Scientist: How does a binder grip a site where greasy side chains sit among charges of both signs? Here the site is a stretch of helix and loop on a putative chorismate mutase from Fusobacterium, and the binder is a nanobody.

The target sequence is: MDKLEEYRKQMSEIDQKIASLFLTRMDLSIQIGNYKKEKNIPIYQEEREKIVLENIKKLTLKKKEQEYLEDFFLYLMSKSKEVQK

The starting nanobody is: QVKLEESGGGLVQAGGSLRLSCAASERISKLISAAWFRQAPGAEREFVAVIRAIGDSTYYADSVKGRFTISRDNAKVTVYLQMNNLKREDTAVYFCAVVEASYYGGLVIFDPYWGQGTQVTVSS

Computed backbone of the complex, before any changes:
Amino acid sequence: MDKLEEYRKQMSEIDQKIASLFLTRMDLSIQIGNYKKEKNIPIYQEEREKIVLENIKKLTLKKKEQEYLEDFFLYLMSKSKEVQK
Amino acid sequence: QVKLEESGGGLVQAGGSLRLSCAASERISKLISAAWFRQAPGAEREFVAVIRAIGDSTYYADSVKGRFTISRDNAKVTVYLQMNNLKREDTAVYFCAVVEASYYGGLVIFDPYWGQGTQVTVSS
Repeated sequence: MDKLEEYRKQMSEIDQKIASLFLTRMDLSIQIGNYKKEKNIPIYQEEREKIVLENIKKLTLKKKEQEYLEDFFLYLMSKSKEVQK
Repeated sequence: QVKLEESGGGLVQAGGSLRLSCAASERISKLISAAWFRQAPGAEREFVAVIRAIGDSTYYADSVKGRFTISRDNAKVTVYLQMNNLKREDTAVYFCAVVEASYYGGLVIFDPYWGQGTQVTVSS
């Protein structure tokens, strides 16, 4: 009957899904980095990054949520570039 | 392409009710969210309500909470806004919007669609 404890359980389940997807994304980033090295493709592809950011912001119509998503995906993309080196 | 058309607007006395409808021209295959926004004369367009496809969770602007209800009918591809206890401050053009996901060029693409708007006028 503790409502806070119910919220914490819901948040923990969401956190597990987010963490698993993050690690999966990082694994794919490593595979992409290996492919780029084989094909002599630069790690940083500014135009692709802009496309991803503009697309993900369209997931919501609320301006504040668009800002949160942009910040979050900039962080994700920075880590993807780190593991591709 | 999905086209949205709002209906149900009009002139209503303060304290009255209206139900807005938003019809999509075709089935939305992967709905992400549906929302209502409004714009009063001389003001910025402002958020009113959203229903998210995951869990059918709803969120409302503080100014309408408890008076407005967003809902959708999956069978008819229709989004509704039930507006009760209307006030003069609710006078605005109301816009329906949806966000759809599709697959193109190796990406999941999010596409927002907006309707043309329907006028709601609340008289004293």

Colleague: Every structure and binding verdict here comes from prediction, not measurement. Numbering runs sequentially along each chain, without an antibody scheme, and residues are the binder's unless I say target.

Initially, Phe110 in CDR3 lies against target Asn55, Ile56, Lys58 and Leu59. Ile32, Phe37, Val99 and Trp114 between them cover target Leu59 and Leu61, while Arg52 pairs with target Glu65.

Scientist: In the first round, would L107E outcompete the starting design?

Colleague: Yes, by a wide predicted margin. Leu107 in CDR3 only grazes target Arg48 and Ile51, whereas glutamate forms a salt bridge with that arginine, which probably explains the gain. This becomes the current lead.

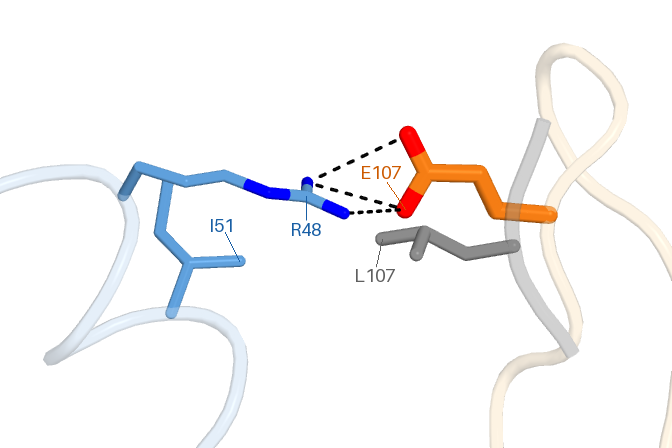
L107E beside target Arg48 and Ile51, with the old side chain gray, the new one orange and target residues blue. In every panel, a dashed line is a polar contact in that particular model; a bond that most other predictions lack is treated as absent in the text.

Scientist: Might A35T, V99R, V108T and I109N together bind more poorly?

Colleague: Yes, far poorer binding is expected. Val99 in CDR3 rests on target Leu59 and Leu61, where a charge may be unwelcome. With no reliable pose and four replacements, though, the cause is uncertain.

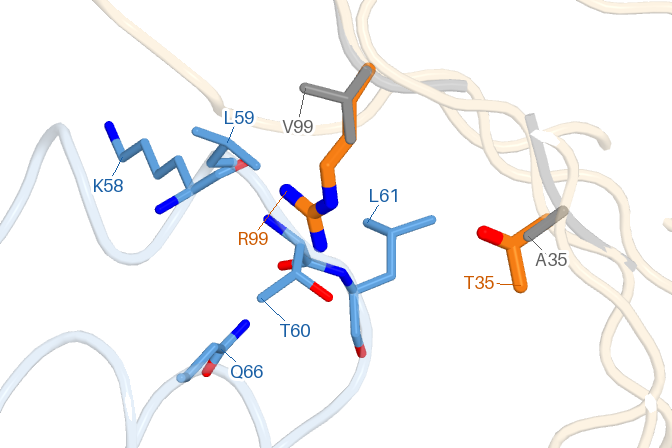
V99R and A35T overlaid on the earlier pose, near target Leu59 and Leu61.

Scientist: Is S102G with E107L an upgrade?

Colleague: No, it's a large predicted downgrade. Ser102 has no stable contact, but restoring leucine removes the charge that pairs with target Arg48. That is the likelier cause, although the variant can't be placed confidently.

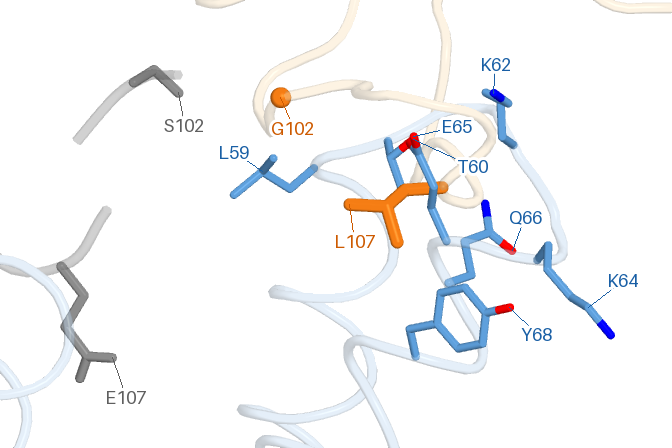
E107L and S102G overlaid on the earlier pose, with target Lys62, Lys64 and Glu65.

Scientist: What's F110I likely to do to binding?

Colleague: It's predicted to diminish it greatly. Phe110 spreads its ring across the target helix from Asn55 to Leu59. No dependable pose emerges with isoleucine, whose smaller, branched shape presumably can't cover that surface despite being hydrophobic.

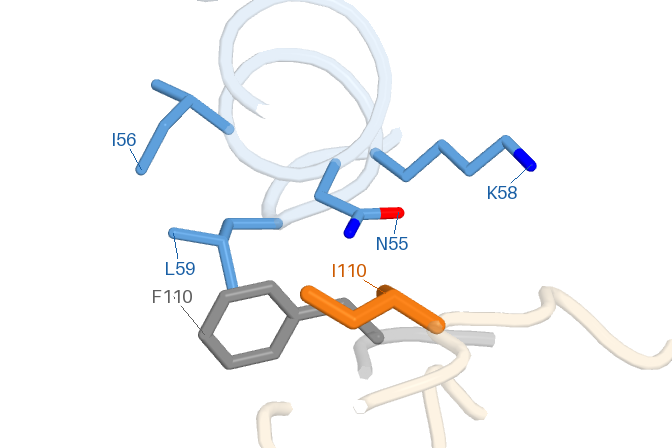
F110I with target Asn55, Ile56, Lys58 and Leu59.

Scientist: Would R52K, V98I, E107Y and F110G beat the current lead?

Colleague: No, they're predicted to lose badly. The pose becomes uncertain, but the ring at 110 and the charge facing target Arg48 are both gone, and either could matter. Lysine may also reach target Glu65 less well than arginine.

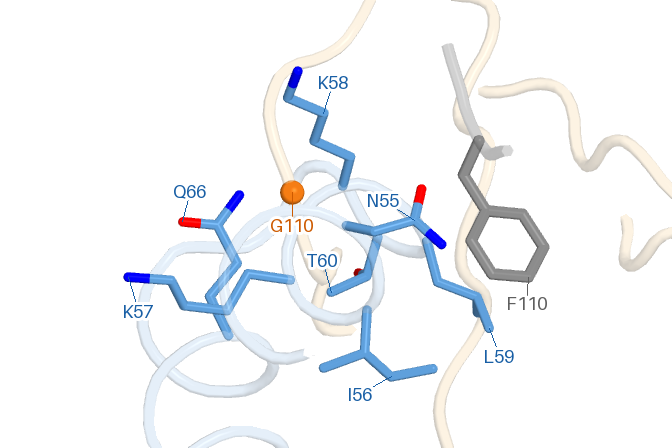
F110G overlaid on the earlier pose, with target Asn55, Lys58 and Leu59.

Scientist: Should we expect poorer binding from S33P?

Colleague: Yes, much poorer in the prediction. Ser33 in CDR1 only brushes target Leu59, so its contacts don't explain this. Proline might distort the loop, but there's no trustworthy pose to check.

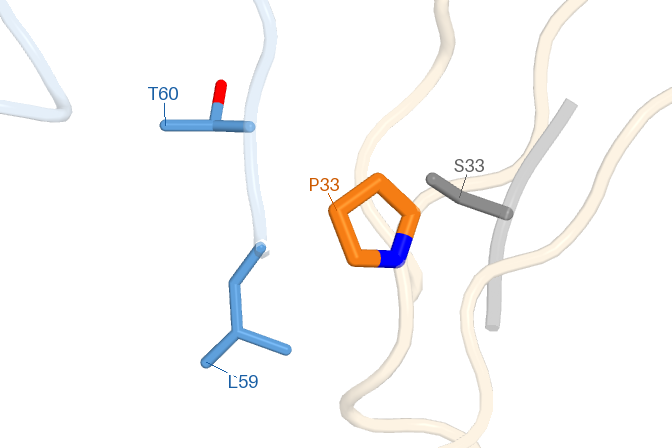
S33P with target Leu59 and Thr60.

Scientist: Do S33T, E107I, I109V and F110G make an upgrade?

Colleague: No, a steep computed downgrade. No convincing complex emerges. Isoleucine can't form a salt bridge with target Arg48, and glycine has no side chain to lay on the helix, so both are suspects.

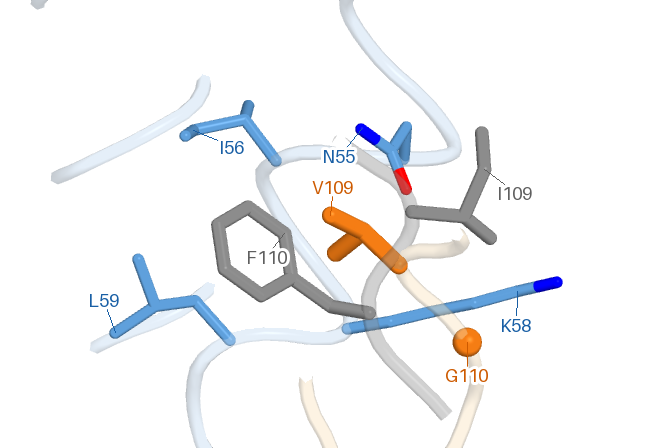
F110G and I109V overlaid on the earlier pose, with target Asn55 and Leu59.

Scientist: What are I32T, A35G, V108I and F110W likely to do?

Colleague: Sharply weaken predicted binding. Threonine offers target Leu59 less nonpolar surface than Ile32 does, and tryptophan may be too bulky at 110. Without a settled pose, these remain guesses.

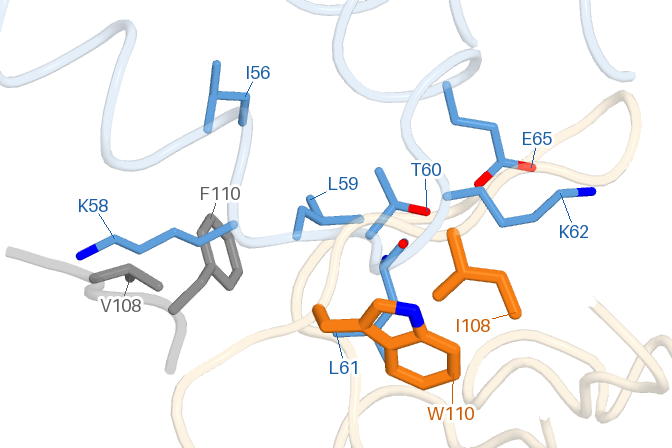
F110W and V108I overlaid on the earlier pose, with target Ile56, Lys58 and Leu59.

Scientist: Would a variant with R52Y, S57R, E107L and D111H win out?

Colleague: No, it's expected to fall far behind. Ser57 and Asp111 have no steady contacts, but the other replacements remove the charged partners of target Glu65 and Arg48. That plausibly hurts, though the new arrangement is unresolved.

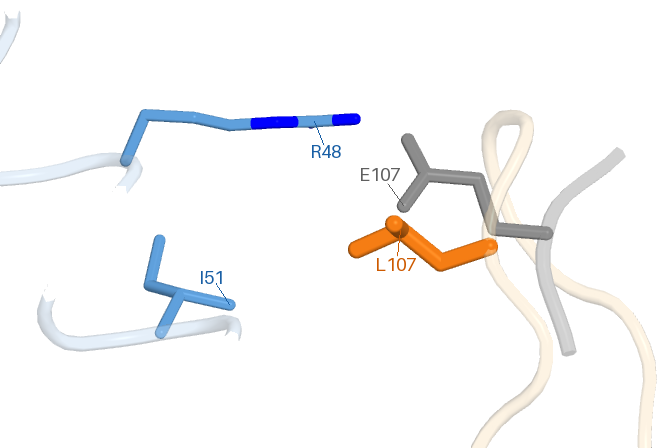
E107L with target Arg48 and Ile51.

Scientist: Might V99A, V108I, I109Y and F110I weaken binding?

Colleague: Yes, severe weakening is predicted. F110I is already damaging alone, and alanine at 99 would offer less cover to target Leu59 and Leu61. The variant has no credible placement.

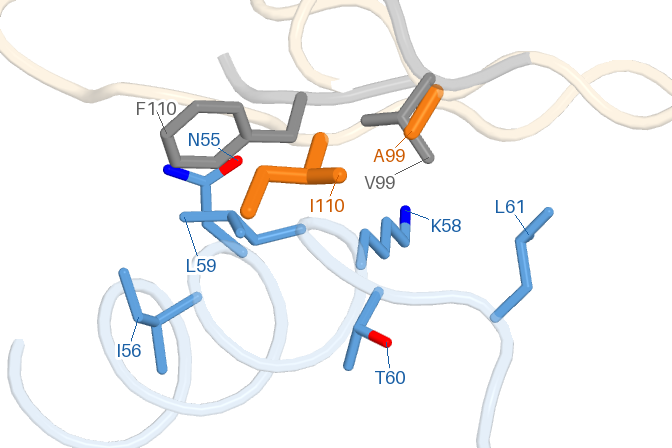
F110I and V99A overlaid on the earlier pose, with target Asn55, Leu59 and Leu61.

Scientist: Is Y59E with I109F an upgrade?

Colleague: Yes, a predicted upgrade. Binder Tyr59 in CDR2 has no stable contact, but glutamate forms a salt bridge with target Lys62. Phe109 settles against target Asn55, which isoleucine only skims. Either replacement could be responsible, and the gain comes despite like charges sitting close: Glu59 near target Glu65, and Arg52 near target Lys62. Both replacements join L107E in the current lead.

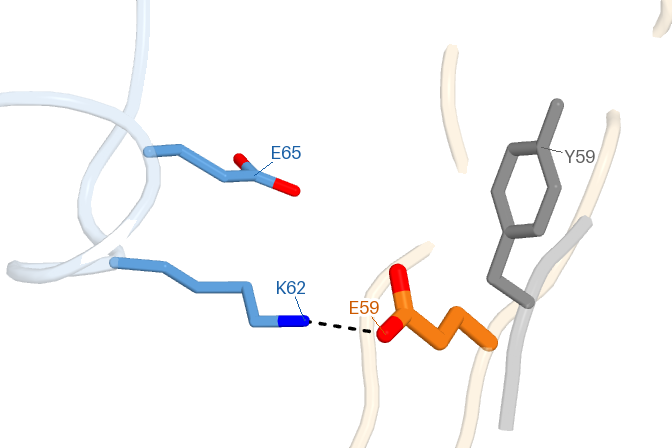
Y59E with target Lys62 and Glu65.

Scientist: What's S29P likely to do?

Colleague: Next to nothing, by the prediction. Neither serine nor proline at this CDR1 position steadily engages the target, so the current lead keeps serine.

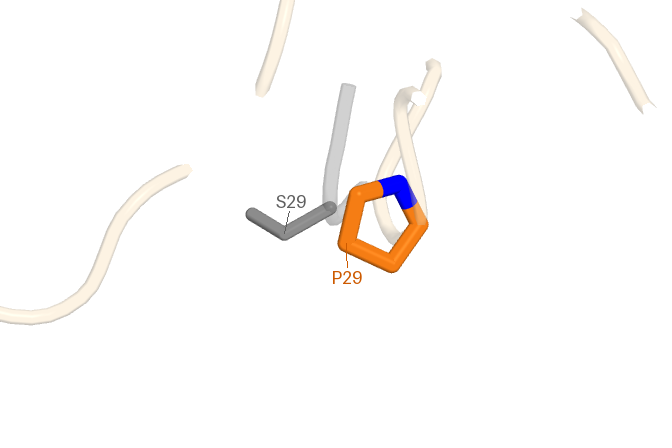
S29P, with no target residue close enough to draw.

Scientist: Would I32L, A35P, E59R and E107K outcompete the current lead?

Colleague: No, a heavy loss is predicted. The acids paired with target Lys62 and Arg48 both turn positive, probably exchanging attraction for repulsion. Proline could also disturb the fold, and no firm pose separates these possibilities.

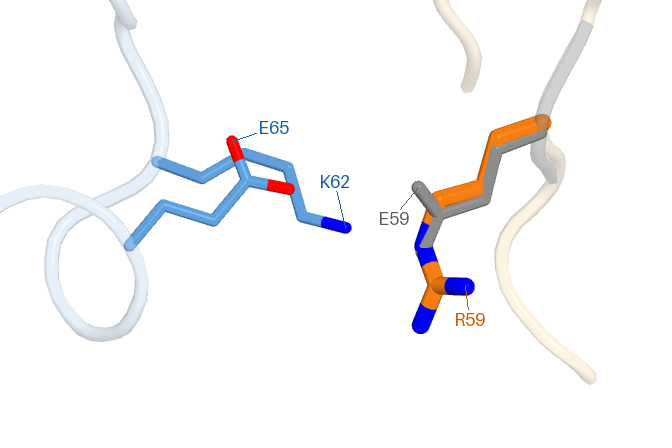
E59R overlaid on the earlier pose, with target Lys62 and Glu65.

Scientist: Might E107D with F110P bind more poorly?

Colleague: Yes, poorer binding is expected. Asp107 keeps the salt bridge to target Arg48 and lies against it, but Pro110 hardly reaches target Lys58. The loop's contacts shift: Asp107 and Phe109 gain backbone hydrogen bonds to target Asn55 as Val108 loses its own. Phe109 also bonds to target Lys58 and meets target Leu59, while Pro112 leaves that lysine. Apparently this doesn't make up for the missing ring.

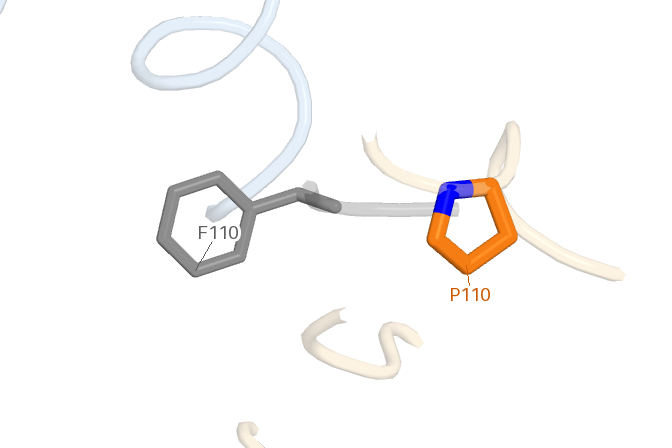
F110P, with the old binder overlaid on the new pose and no target residue near enough to draw.

Scientist: Is F109Y an upgrade?

Colleague: No, it's a predicted sideways move. Either ring rests on target Asn55, and the hydroxyl seems to add nothing. Phe109 stays.

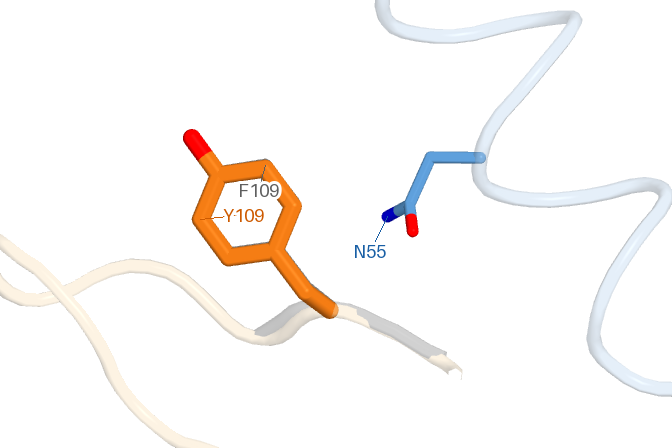
F109Y with target Asn55.

Scientist: What should I32W, E107D, F109Y and F110W do to binding?

Colleague: They're expected to reduce it drastically. F109Y is neutral alone, and aspartate can still reach target Arg48. Two tryptophans might crowd target Leu59, though no reliable structure confirms that.

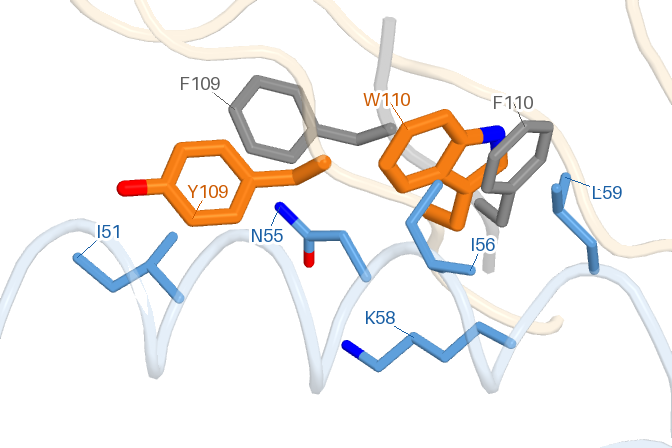
F110W and F109Y with target Ile51, Asn55 and Leu59.

Scientist: Would R52E with F110P outdo the current lead?

Colleague: No, it's predicted to trail by a long way. Pro110 again scarcely meets target Lys58, Val108 and Pro112 lose their contacts, and Glu107 and Phe109 gain backbone hydrogen bonds to the helix. Position 52 also loses its salt bridge to target Glu65, which may be why this fares worse than the earlier F110P round.

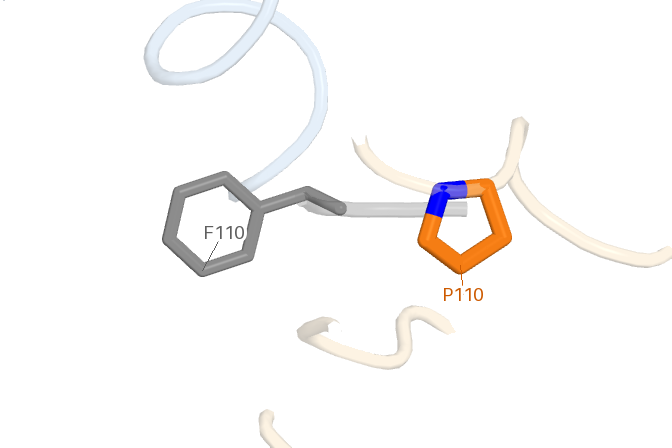
F110P, with the old binder superimposed on the new pose and no target residue in range.

Scientist: Might S33F, R52Y, F109Y and F110E bind less well?

Colleague: Yes, far less well in the prediction. Glutamate puts a charge where Phe110 meets target Ile56 and Leu59, and Tyr52 can't form a salt bridge with target Glu65. Both are plausible costs, but the pose is undetermined.

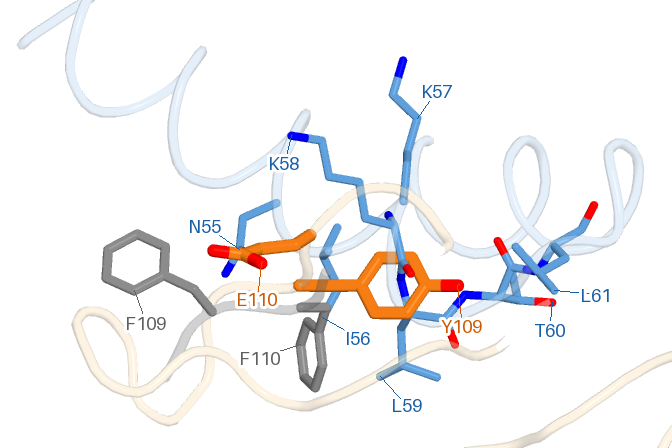
F110E and F109Y overlaid on the earlier pose, with target Asn55, Ile56 and Leu59.

Scientist: Are S33E, A53V, V108I and F110Y an upgrade?

Colleague: Yes, a computed upgrade, and all four carry forward. Where serine only grazes target Leu59, Glu33 lies against target Thr60 and hydrogen-bonds to it and to the backbone of target Leu61, despite the like charge of target Glu65 nearby. Val53 makes no steady contact. Ile108 and Tyr110 keep the backbone hydrogen bonds to target Asn55, and the ring still covers target Asn55, Lys58 and Leu59, though no longer Ile56. The new bonds may help, but no variant isolates them.

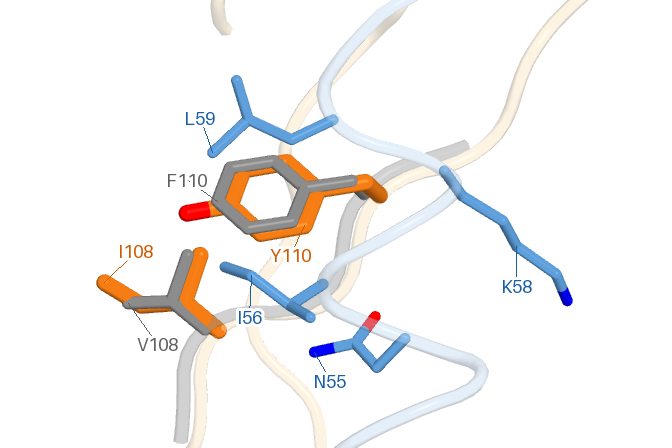
F110Y and V108I with target Asn55, Ile56, Lys58 and Leu59.

Scientist: Which design is best overall?

Colleague: That one, carrying S33E, A53V, Y59E, L107E, V108I, I109F and F110Y. Its interface is confidently modelled, and it's predicted to bind far better than the start.

Its sequence is: QVKLEESGGGLVQAGGSLRLSCAASERISKLIEAAWFRQAPGAEREFVAVIRVIGDSTEYADSVKGRFTISRDNAKVTVYLQMNNLKREDTAVYFCAVVEASYYGGEIFYDPYWGQGTQVTVSS

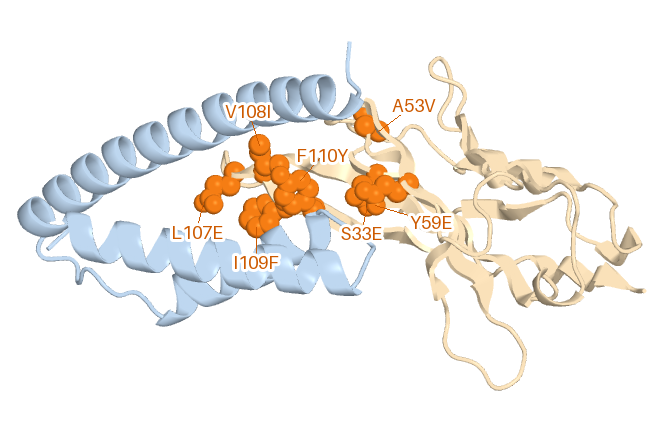
The final complex, with the target pale blue, the binder pale orange and side chains that differ from the start as orange spheres.

Scientist: So what does this target want from a binder?

Colleague: The predictions favor a nonpolar center with matched charges around it. Position 110 suits phenylalanine or tyrosine, with backbone hydrogen bonds from 108 and 110 to target Asn55, and either ring also fits at 109. Ile32, Phe37, Ala97, Val99 and Trp114 supply nonpolar cover for target Leu59 and Leu61.

Around that center, the clearest preference is glutamate at 107, facing target Arg48. Glu59 facing target Lys62, Arg52 facing target Glu65 and Glu33 bonding to the target loop also look favorable, though that evidence comes from combined replacements.

The predictions argue against isoleucine at 110 and proline at 33. Less directly, they also discourage tiny, charged, proline or tryptophan residues at 110, charging or shrinking Val99, and removing or reversing the paired charges.